# Sequence and interface in a nanobody against a sulfur carrier protein

The nanobody covers a stretch of β-sheet and adjoining loops on the bacterial molybdopterin synthase sulfur carrier subunit. This surface mixes methionines and other nonpolar residues with polar and positively charged ones.

Target sequence: MQIRVKLMAALKEKSPERNVLSLPDGATIDDALAAMKVPGNFVHLVMINNQMERDRGRELAEDDELMVMPPVGAG

Starting nanobody: EVQLVESGGGVVQPGGSLRLSCAASGFTSPIIIMYWYRQAAGIERELIASILIFGSASYVDSVKGRFTISRDNSENTMYLQMNSLRAEDTGLYYCTASSPEELREFNPEFPYWGQGTLVTVSS

Predicted complex (target, then binder):
């Protein structure tokens, strides 16, 4: 399956080509973060389809929009 | 029209306290995250704290334990309680905010800036 991603601030450099990430069916938010090499302590806000999501074990679906923002001062 | 209005700055001695306010208006969607920046003379504007709509806050190391950010979602108002102030905290303090619109895609109007509120810490 494919999802669209928007990595904010210091995380922008980890964005996949064309902001599209390919994942196995059944992949979770944590699986997407690992694929992009985003450490867990660099995650402050997660949005799925414009809604805040706190459960990183949530399964992703085809064409989901994932936005991730890091904590203040994260490098 | 989005507006951000900072207030509560003033002159205090080292070790003193101030409470800053930020009133946000003109957003058509709920504000997801609000931010405090500061700018000392000759230095770039520095992001120092942020707070999510449900109250989760984040701070740079230089203010952790001394500054507390809070927000009142019913009035789109954010506060910064500054304790144990130091001379190096002197500067112009700005707030800004993002709704889903500012977070979804490129928005050439973001960040929105107000006039700021001046904090002076001097002996």
């Amino acid at each position: 399956m494919q999802i669209r991603v928007k990595l904010m601030a210091a995380l922008k450099e980890k964005s996949p080509e064309r902001n599209v990430l390919s994942l196995p069916d059944g992949a979770t938010i944590d699986d997407a973060l690992a694929a992009m090499k985003v450490p867990g302590n660099f995650v402050h806000l997660v949005m799925i389809n414009n809604q805040m999501e706190r459960d990183r074990g949530r399964e992703l679906a085809e064409d989901d929009e994932l936005m991730v923002m890091p904590p203040v001062g994260a490098g | 029209e989005v507006q951000l209005v900072e207030s509560g700055g003033g002159v205090v001695q080292p070790g003193g306290s101030l409470r800053l306010s930020c009133a946000a208006s003109g957003f058509t969607s709920p504000i997801i995250i609000m931010y405090w920046y500061r700018q000392a003379a000759g230095i770039e504007r520095e992001l120092i704290a942020s707070i999510l709509i449900f109250g989760s806050a984040s701070y740079v190391d230089s203010v952790k334990g001394r500054f507390t950010i809070s927000r009142d979602n019913s009035e789109n108002t954010m506060y910064l309680q500054m304790n144990s102030l130091r001379a190096e905290d002197t500067g112009l303090y700005y707030c800004t905010a993002s709704s889903p619109e500012e977070l979804r895609e490129f928005n050439p109007e973001f960040p929105y800036w107000g006039q700021g509120t001046l904090v002076t810490v001097s002996s």

Residues are numbered sequentially along each chain, without an antibody scheme, and CDR1 to CDR3 are the binder's variable loops. All structures and binding outcomes here are computational estimates, and none has been measured. Each step mutates the working design, meaning the best one so far, and is compared with it.

## Step 1

Problem. What happens when the binder's CDR3 takes proline 100 to glutamine and proline 108 to aspartate?

Solution. Predicted affinity rises, and both mutations enter the working design. Pro100 only grazes the target's Asn50, whereas Gln100 rests against it and forms hydrogen bonds involving both backbones. Pro108 has no stable partner, but Asp108 meets the target's Met8, bonds to its Ala9 backbone and forms a salt bridge with its Lys12. Nearby, the binder's Asn107 gains a hydrogen bond to target Lys6 as Arg104 loses one. Removing prolines may let the loop settle differently, though neither mutation can be credited alone.

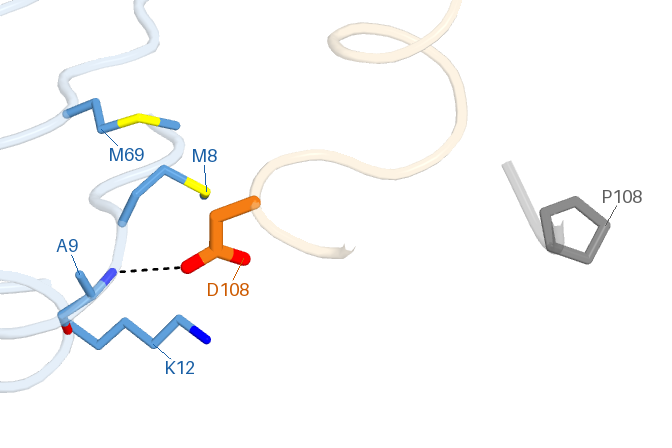
Proline 108 to aspartate is shown with the old side chain gray, the new one orange, and target Met8, Ala9, Lys12 and Met69 blue. Only one of the repeated predictions is pictured each time, with dashes for its possible hydrogen bonds; the text goes by what most predictions agree on, which may be fewer bonds.

## Step 2

Problem. How does the design fare with serine 50 to arginine and serine 56 to glycine, both in CDR2?

Solution. It is inferior by the score, so neither is kept. Both serines lightly touch the target's His44, and Ser50 also brushes its Val72. The variant cannot be placed reliably, so crowding by arginine or loosening by glycine remains conjecture.

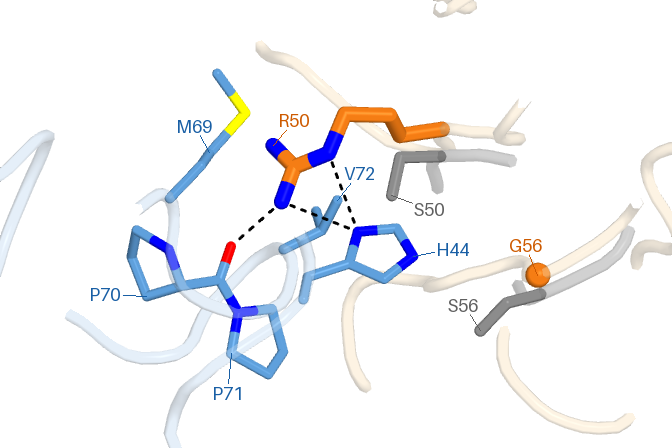
Serine 50 to arginine and serine 56 to glycine appear beside target His44, Pro71 and Val72.

## Step 3

Problem. What follows from isoleucine 32 to threonine in CDR1 and serine 56 to arginine in CDR2?

Solution. Predicted affinity falls, and the working design stands. Ile32 contacts the target's Leu45 and Met52, while the smaller, more polar threonine keeps only Leu45. The new arginine lies against target His44 and bonds to the Val43 backbone, but also approaches the target's own Arg56. The binder's Gln100 gains contact with target Met47 and loses a bond to Asn50. Charge repulsion and reduced packing at position 32 may outweigh the gains.

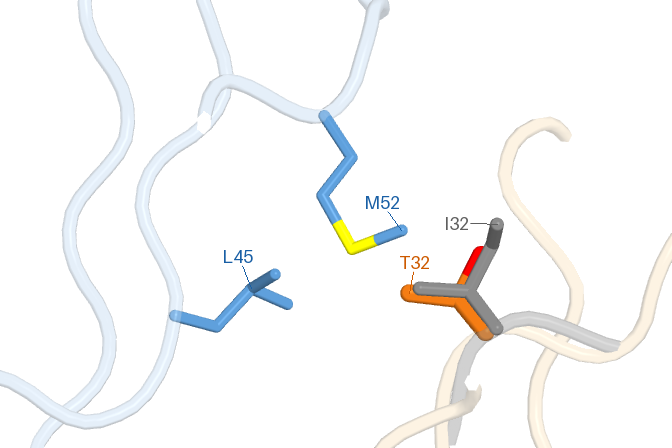
Isoleucine 32 to threonine is drawn with target Leu45 and Met52.

## Step 4

Problem. What is the effect of alanine 57 to serine in CDR2 with arginine 104 to threonine in CDR3?

Solution. The pair is inferior by the score and is dropped. Ala57 only skims the target's His44, while Arg104 lies against its Asn50. A short, branched threonine might not reproduce that contact, but no dependable model of the variant is available to check this.

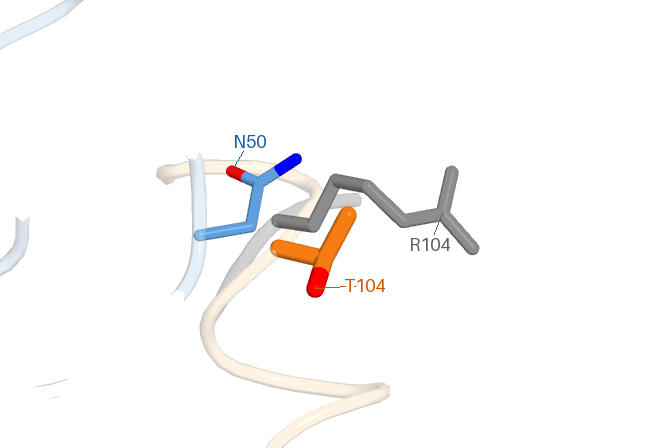
Arginine 104 to threonine is seen next to target Asn50.

## Step 5

Problem. CDR2 takes phenylalanine 54 to aspartate and tyrosine 59 to leucine. Which way does the prediction move?

Solution. Predicted affinity rises, and both carry forward. Asp54 preserves the phenylalanine's contacts with target Met52 and Arg54 and adds a salt bridge to that arginine. The binder's Leu52 also reaches target Met52. Position 59 stays at the fringe of target Val72, so charge pairing is the likelier explanation, although it is not tested alone.

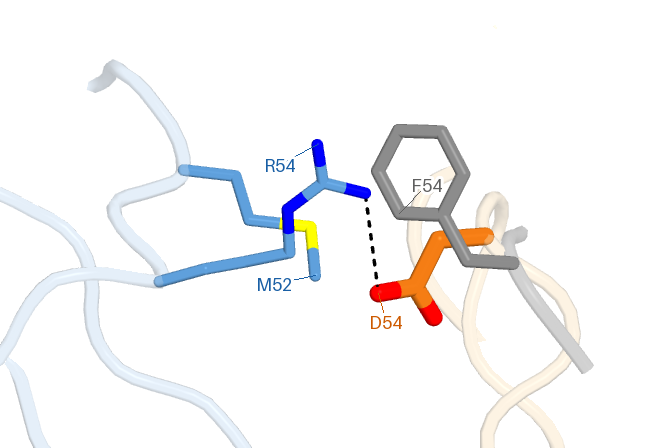
Phenylalanine 54 to aspartate is shown with target Met52 and Arg54.

## Step 6

Problem. What does leucine 103 to tryptophan, in CDR3, do by itself?

Solution. Predicted affinity falls sharply, so leucine stays. Leu103 contacts the target's Met67, whereas tryptophan spreads across Met8, Leu45, Met47, Met67 and Met69. However, the binder's Asn107 and Asp108 both lose target Met8, and Asp108 loses its bond to the Ala9 backbone. The large ring suits this nonpolar patch chemically but appears to displace the rest of its own loop.

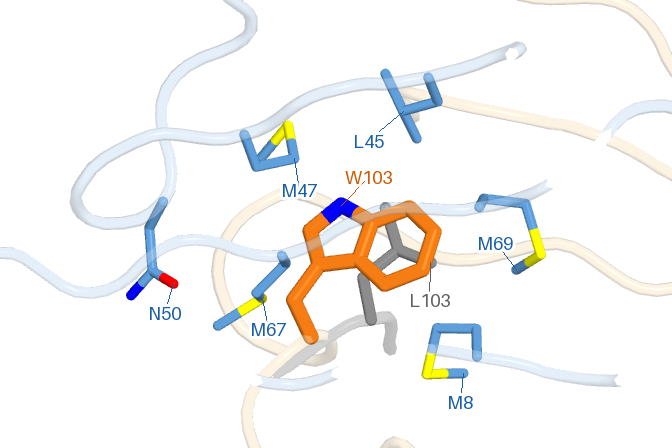
Leucine 103 to tryptophan appears among target Met8, Leu45, Met47, Met67 and Met69.

## Step 7

Problem. How do serine 50 to tryptophan in CDR2 and glutamine 100 to leucine in CDR3 affect the design?

Solution. The variant is far inferior by the score and is set aside. Tryptophan puts bulk where a small serine sits near target His44 and Val72, and leucine lacks the amide that lets glutamine bond to the target's Asn50 backbone. Either could matter, but the variant's position on the target is too uncertain to tell.

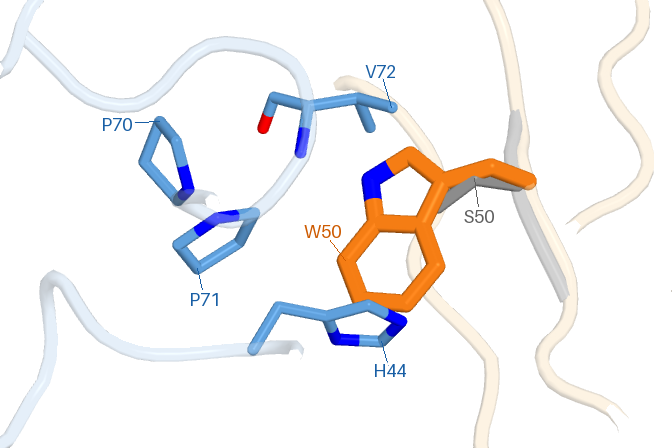
Serine 50 to tryptophan is drawn beside target His44, Pro70, Pro71 and Val72.

## Step 8

Problem. What results from aspartate 54 to phenylalanine in CDR2 and arginine 104 to serine in CDR3?

Solution. Predicted affinity falls steeply, and neither is adopted. Phe54 still touches target Met52 and Arg54 but cannot form the salt bridge, while Ser104 keeps contact with target Asn50. The binder also loses the contacts of Leu52, Asn107 and Asp108 with target Met52, Met8 and Ala9, respectively. This fits the reading of step 5, though serine may share the blame.

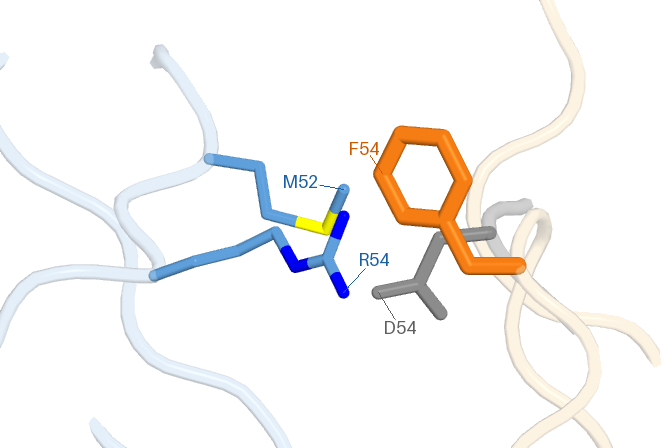
Aspartate 54 to phenylalanine is seen with target Met52 and Arg54.

## Step 9

Problem. Within CDR3, what comes of serine 98 to leucine together with aspartate 108 to proline?

Solution. The result is superior by the score and becomes the working design. Neither residue at 98 makes lasting contact with the target. Pro108 keeps target Met8 but gives up the Ala9 bond and Lys12 salt bridge. The backbones of the binder's Leu103 and Glu105 take over from Asn107 in bonding to target Lys6, and Ser56 gains a bond to target His44. The mutated residues' own contacts do not explain the gain, which may reflect a change in loop shape.

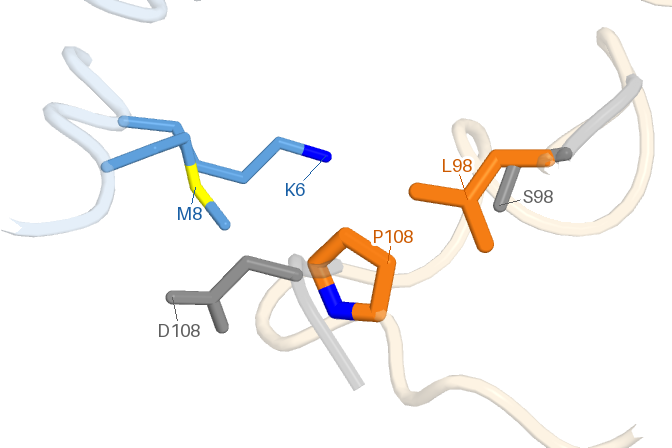
Aspartate 108 to proline and serine 98 to leucine are shown with target Lys6 and Met8.

## Step 10

Problem. What if the only mutation is proline 108 to serine, in CDR3?

Solution. Predicted affinity rises, and serine is retained. It trades proline's contact with target Met8 for a hydrogen bond to Lys12. The binder's Phe106 shifts its packing from target Lys6 to Met8 and Met69, and its backbone replaces those of Leu103 and Glu105 in bonding to that lysine. A small polar residue plausibly satisfies the charged edge while leaving the methionines free for an aromatic ring.

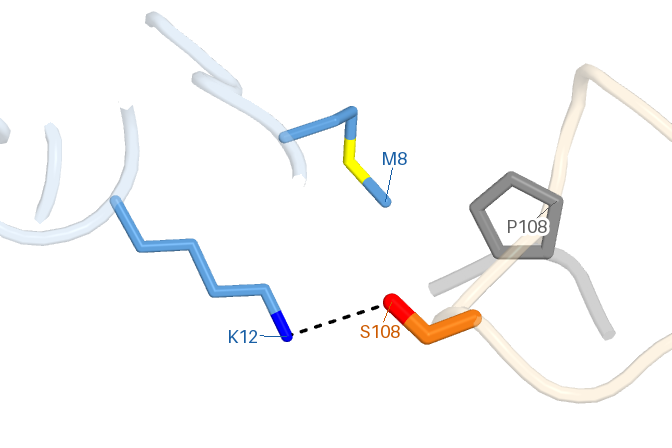
Proline 108 to serine appears beside target Met8 and Lys12.

## Step 11

Problem. How does serine 58 to asparagine in CDR2 combine with glutamine 100 to glutamate in CDR3?

Solution. By the score the combination is far inferior, and it is discarded. Ser58 nestles against target Pro71 and Val72 and bonds to the Val72 backbone, while Gln100 bonds to target Asn50. Asparagine needs more room, and a charged glutamate side chain cannot donate a hydrogen bond. Both explanations are tentative, since no trustworthy complex emerges.

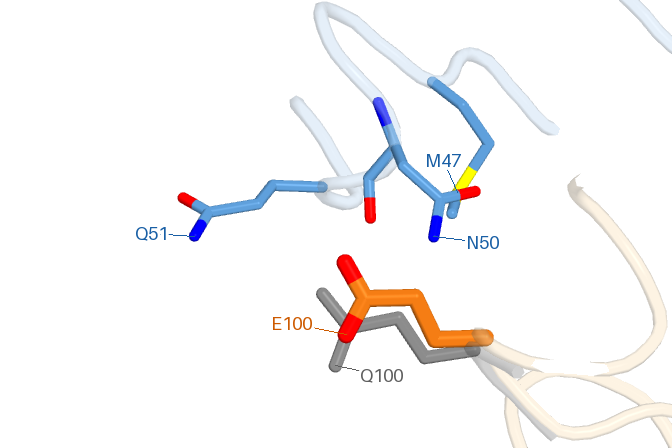
Glutamine 100 to glutamate is drawn with target Met47, Asn50 and Gln51.

## Step 12

Problem. What happens with serine 58 to threonine in CDR2 and phenylalanine 106 to isoleucine in CDR3?

Solution. There is a large fall in predicted affinity, leaving the working design unchanged. Thr58 keeps the bond to target Val72, although its packing shifts from that residue toward His44. Ile106 merely grazes target Lys6, losing phenylalanine's backbone bond there and its cover of Met8 and Met69. The missing ring seems the main cost, but the mutations are not separated.

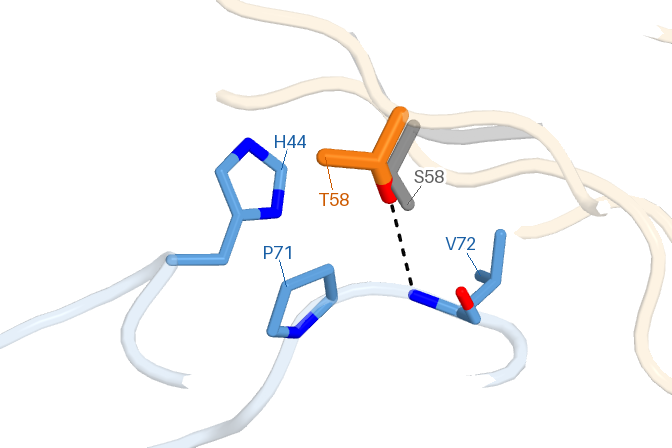
Serine 58 to threonine is shown near target His44, Pro71 and Val72.

## Step 13

Problem. Where do leucine 59 to tryptophan in CDR2 and serine 108 to tyrosine in CDR3 leave the design?

Solution. They leave it far inferior by the score, and both are dropped. Position 59 still hardly reaches target Val72. Tyr108 exchanges serine's bond to target Lys12 for packing against Met8 and Ala9 and a bond to the Ala9 backbone, while the binder's Leu103 loses target Met67. As in step 6, a bulky residue may gain contacts at its neighbours' expense.

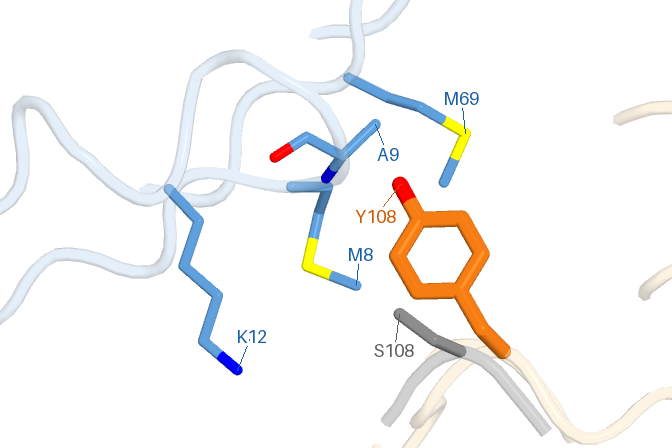
Serine 108 to tyrosine appears with target Met8, Ala9, Lys12 and Met69.

## Step 14

Problem. What is the outcome of leucine 52 to alanine in CDR2 plus leucine 103 to phenylalanine in CDR3?

Solution. Predicted affinity falls markedly, so both leucines remain. Leu52 covers the target's His44, Leu45 and Met52, and Leu103 covers its Leu45, Met47 and Met67. Alanine could leave a gap and phenylalanine could crowd the loop, but the variant has no reliable binding geometry to confirm either.

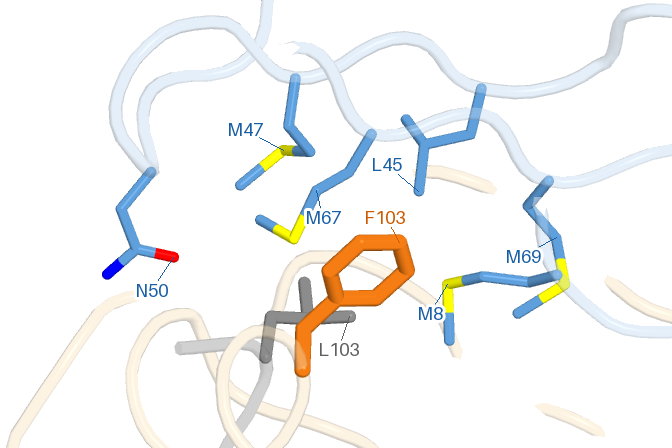
Leucine 103 to phenylalanine is seen among target Met8, Leu45, Met47, Met67 and Met69.

## Step 15

Problem. How does the design respond to serine 58 to lysine in CDR2 and arginine 104 to histidine in CDR3?

Solution. It becomes far inferior by the score, and neither is kept. Lysine may be too long for serine's place beside target Pro71 and Val72. Histidine may disturb the packing and backbone bond that Arg104 now makes with target Asn50. The new contacts cannot be modelled with confidence.

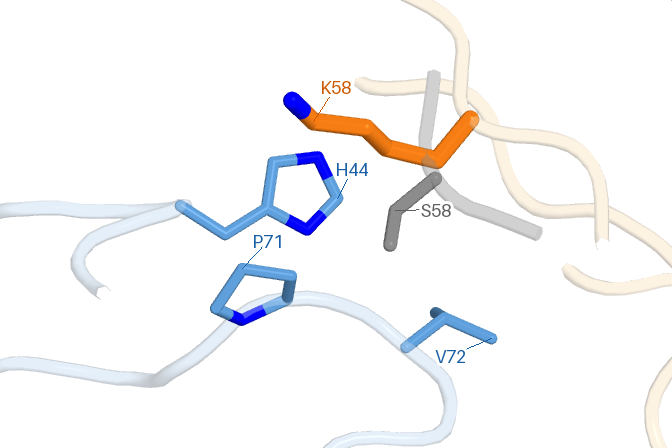
Serine 58 to lysine is drawn beside target His44, Pro71 and Val72.

## Step 16

Problem. What does serine 58 to methionine, in CDR2, do alone?

Solution. Predicted affinity falls greatly, and serine stays. Methionine removes the hydroxyl that bonds to the target's Val72 backbone and adds length beside Pro71. No convincing complex is predicted, so the mechanism is inferred, but this single mutation shows that position 58 is sensitive in its own right.

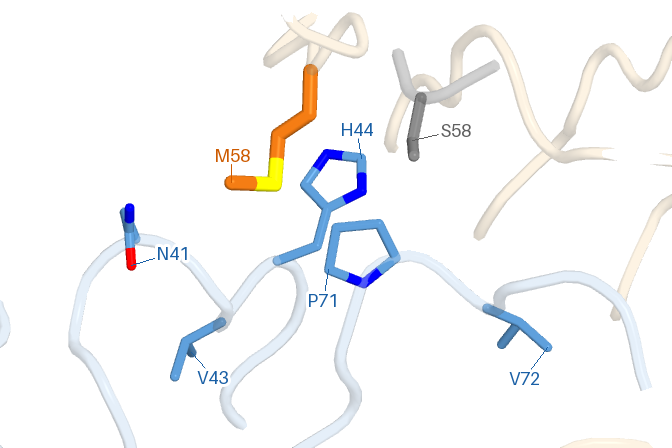
Serine 58 to methionine is shown with target Asn41, Val43, His44, Pro71 and Val72.

## What the predictions favor

The best design is the one from step 10, far superior to the start by the score. It differs by carrying Asp54, Leu59, Leu98, Gln100 and Ser108, and its interface is confidently predicted.

Final nanobody: EVQLVESGGGVVQPGGSLRLSCAASGFTSPIIIMYWYRQAAGIERELIASILIDGSASLVDSVKGRFTISRDNSENTMYLQMNSLRAEDTGLYYCTALSQEELREFNSEFPYWGQGTLVTVSS

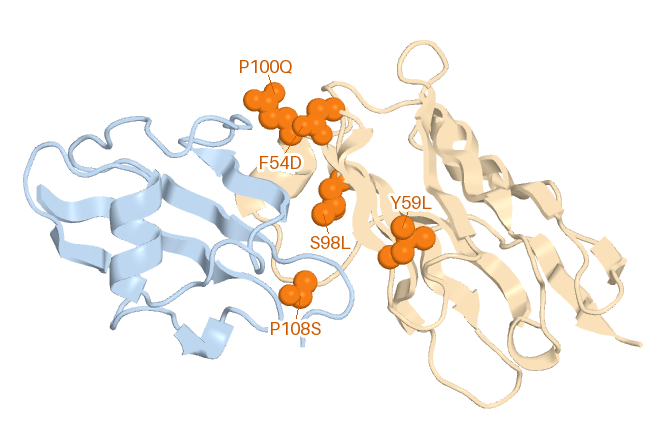
The final complex shows the target in pale blue and the binder in pale orange, with side chains that differ from the start as orange spheres.

The predictions favor closely fitted nonpolar side chains over the target's sheet. The binder's Ile32, Leu52 and Leu103 gather around target Leu45, and its aromatic Phe106 covers Met8 and Met69. Framework Leu47 and Val60 meet target Val72.

Around these, they favor matched polar partners: an acidic residue at 54 for target Arg54, an amide at 100 alongside Arg104 for target Asn50, and small hydroxyl side chains at 56, 58 and 108 for the target's His44, Val72 backbone and Lys12. Leu59 and Leu98 have no clear interface role.

Single mutations give the firmest guidance, favoring serine over proline at 108 and warning against tryptophan at 103 or methionine at 58. Paired mutations also suggest avoiding bulk at 50 and 108, positive charge at 56, and smaller side chains at 32, 52, 104 and 106. Extra contacts at one position appear to be a poor trade when they unsettle the rest of CDR3.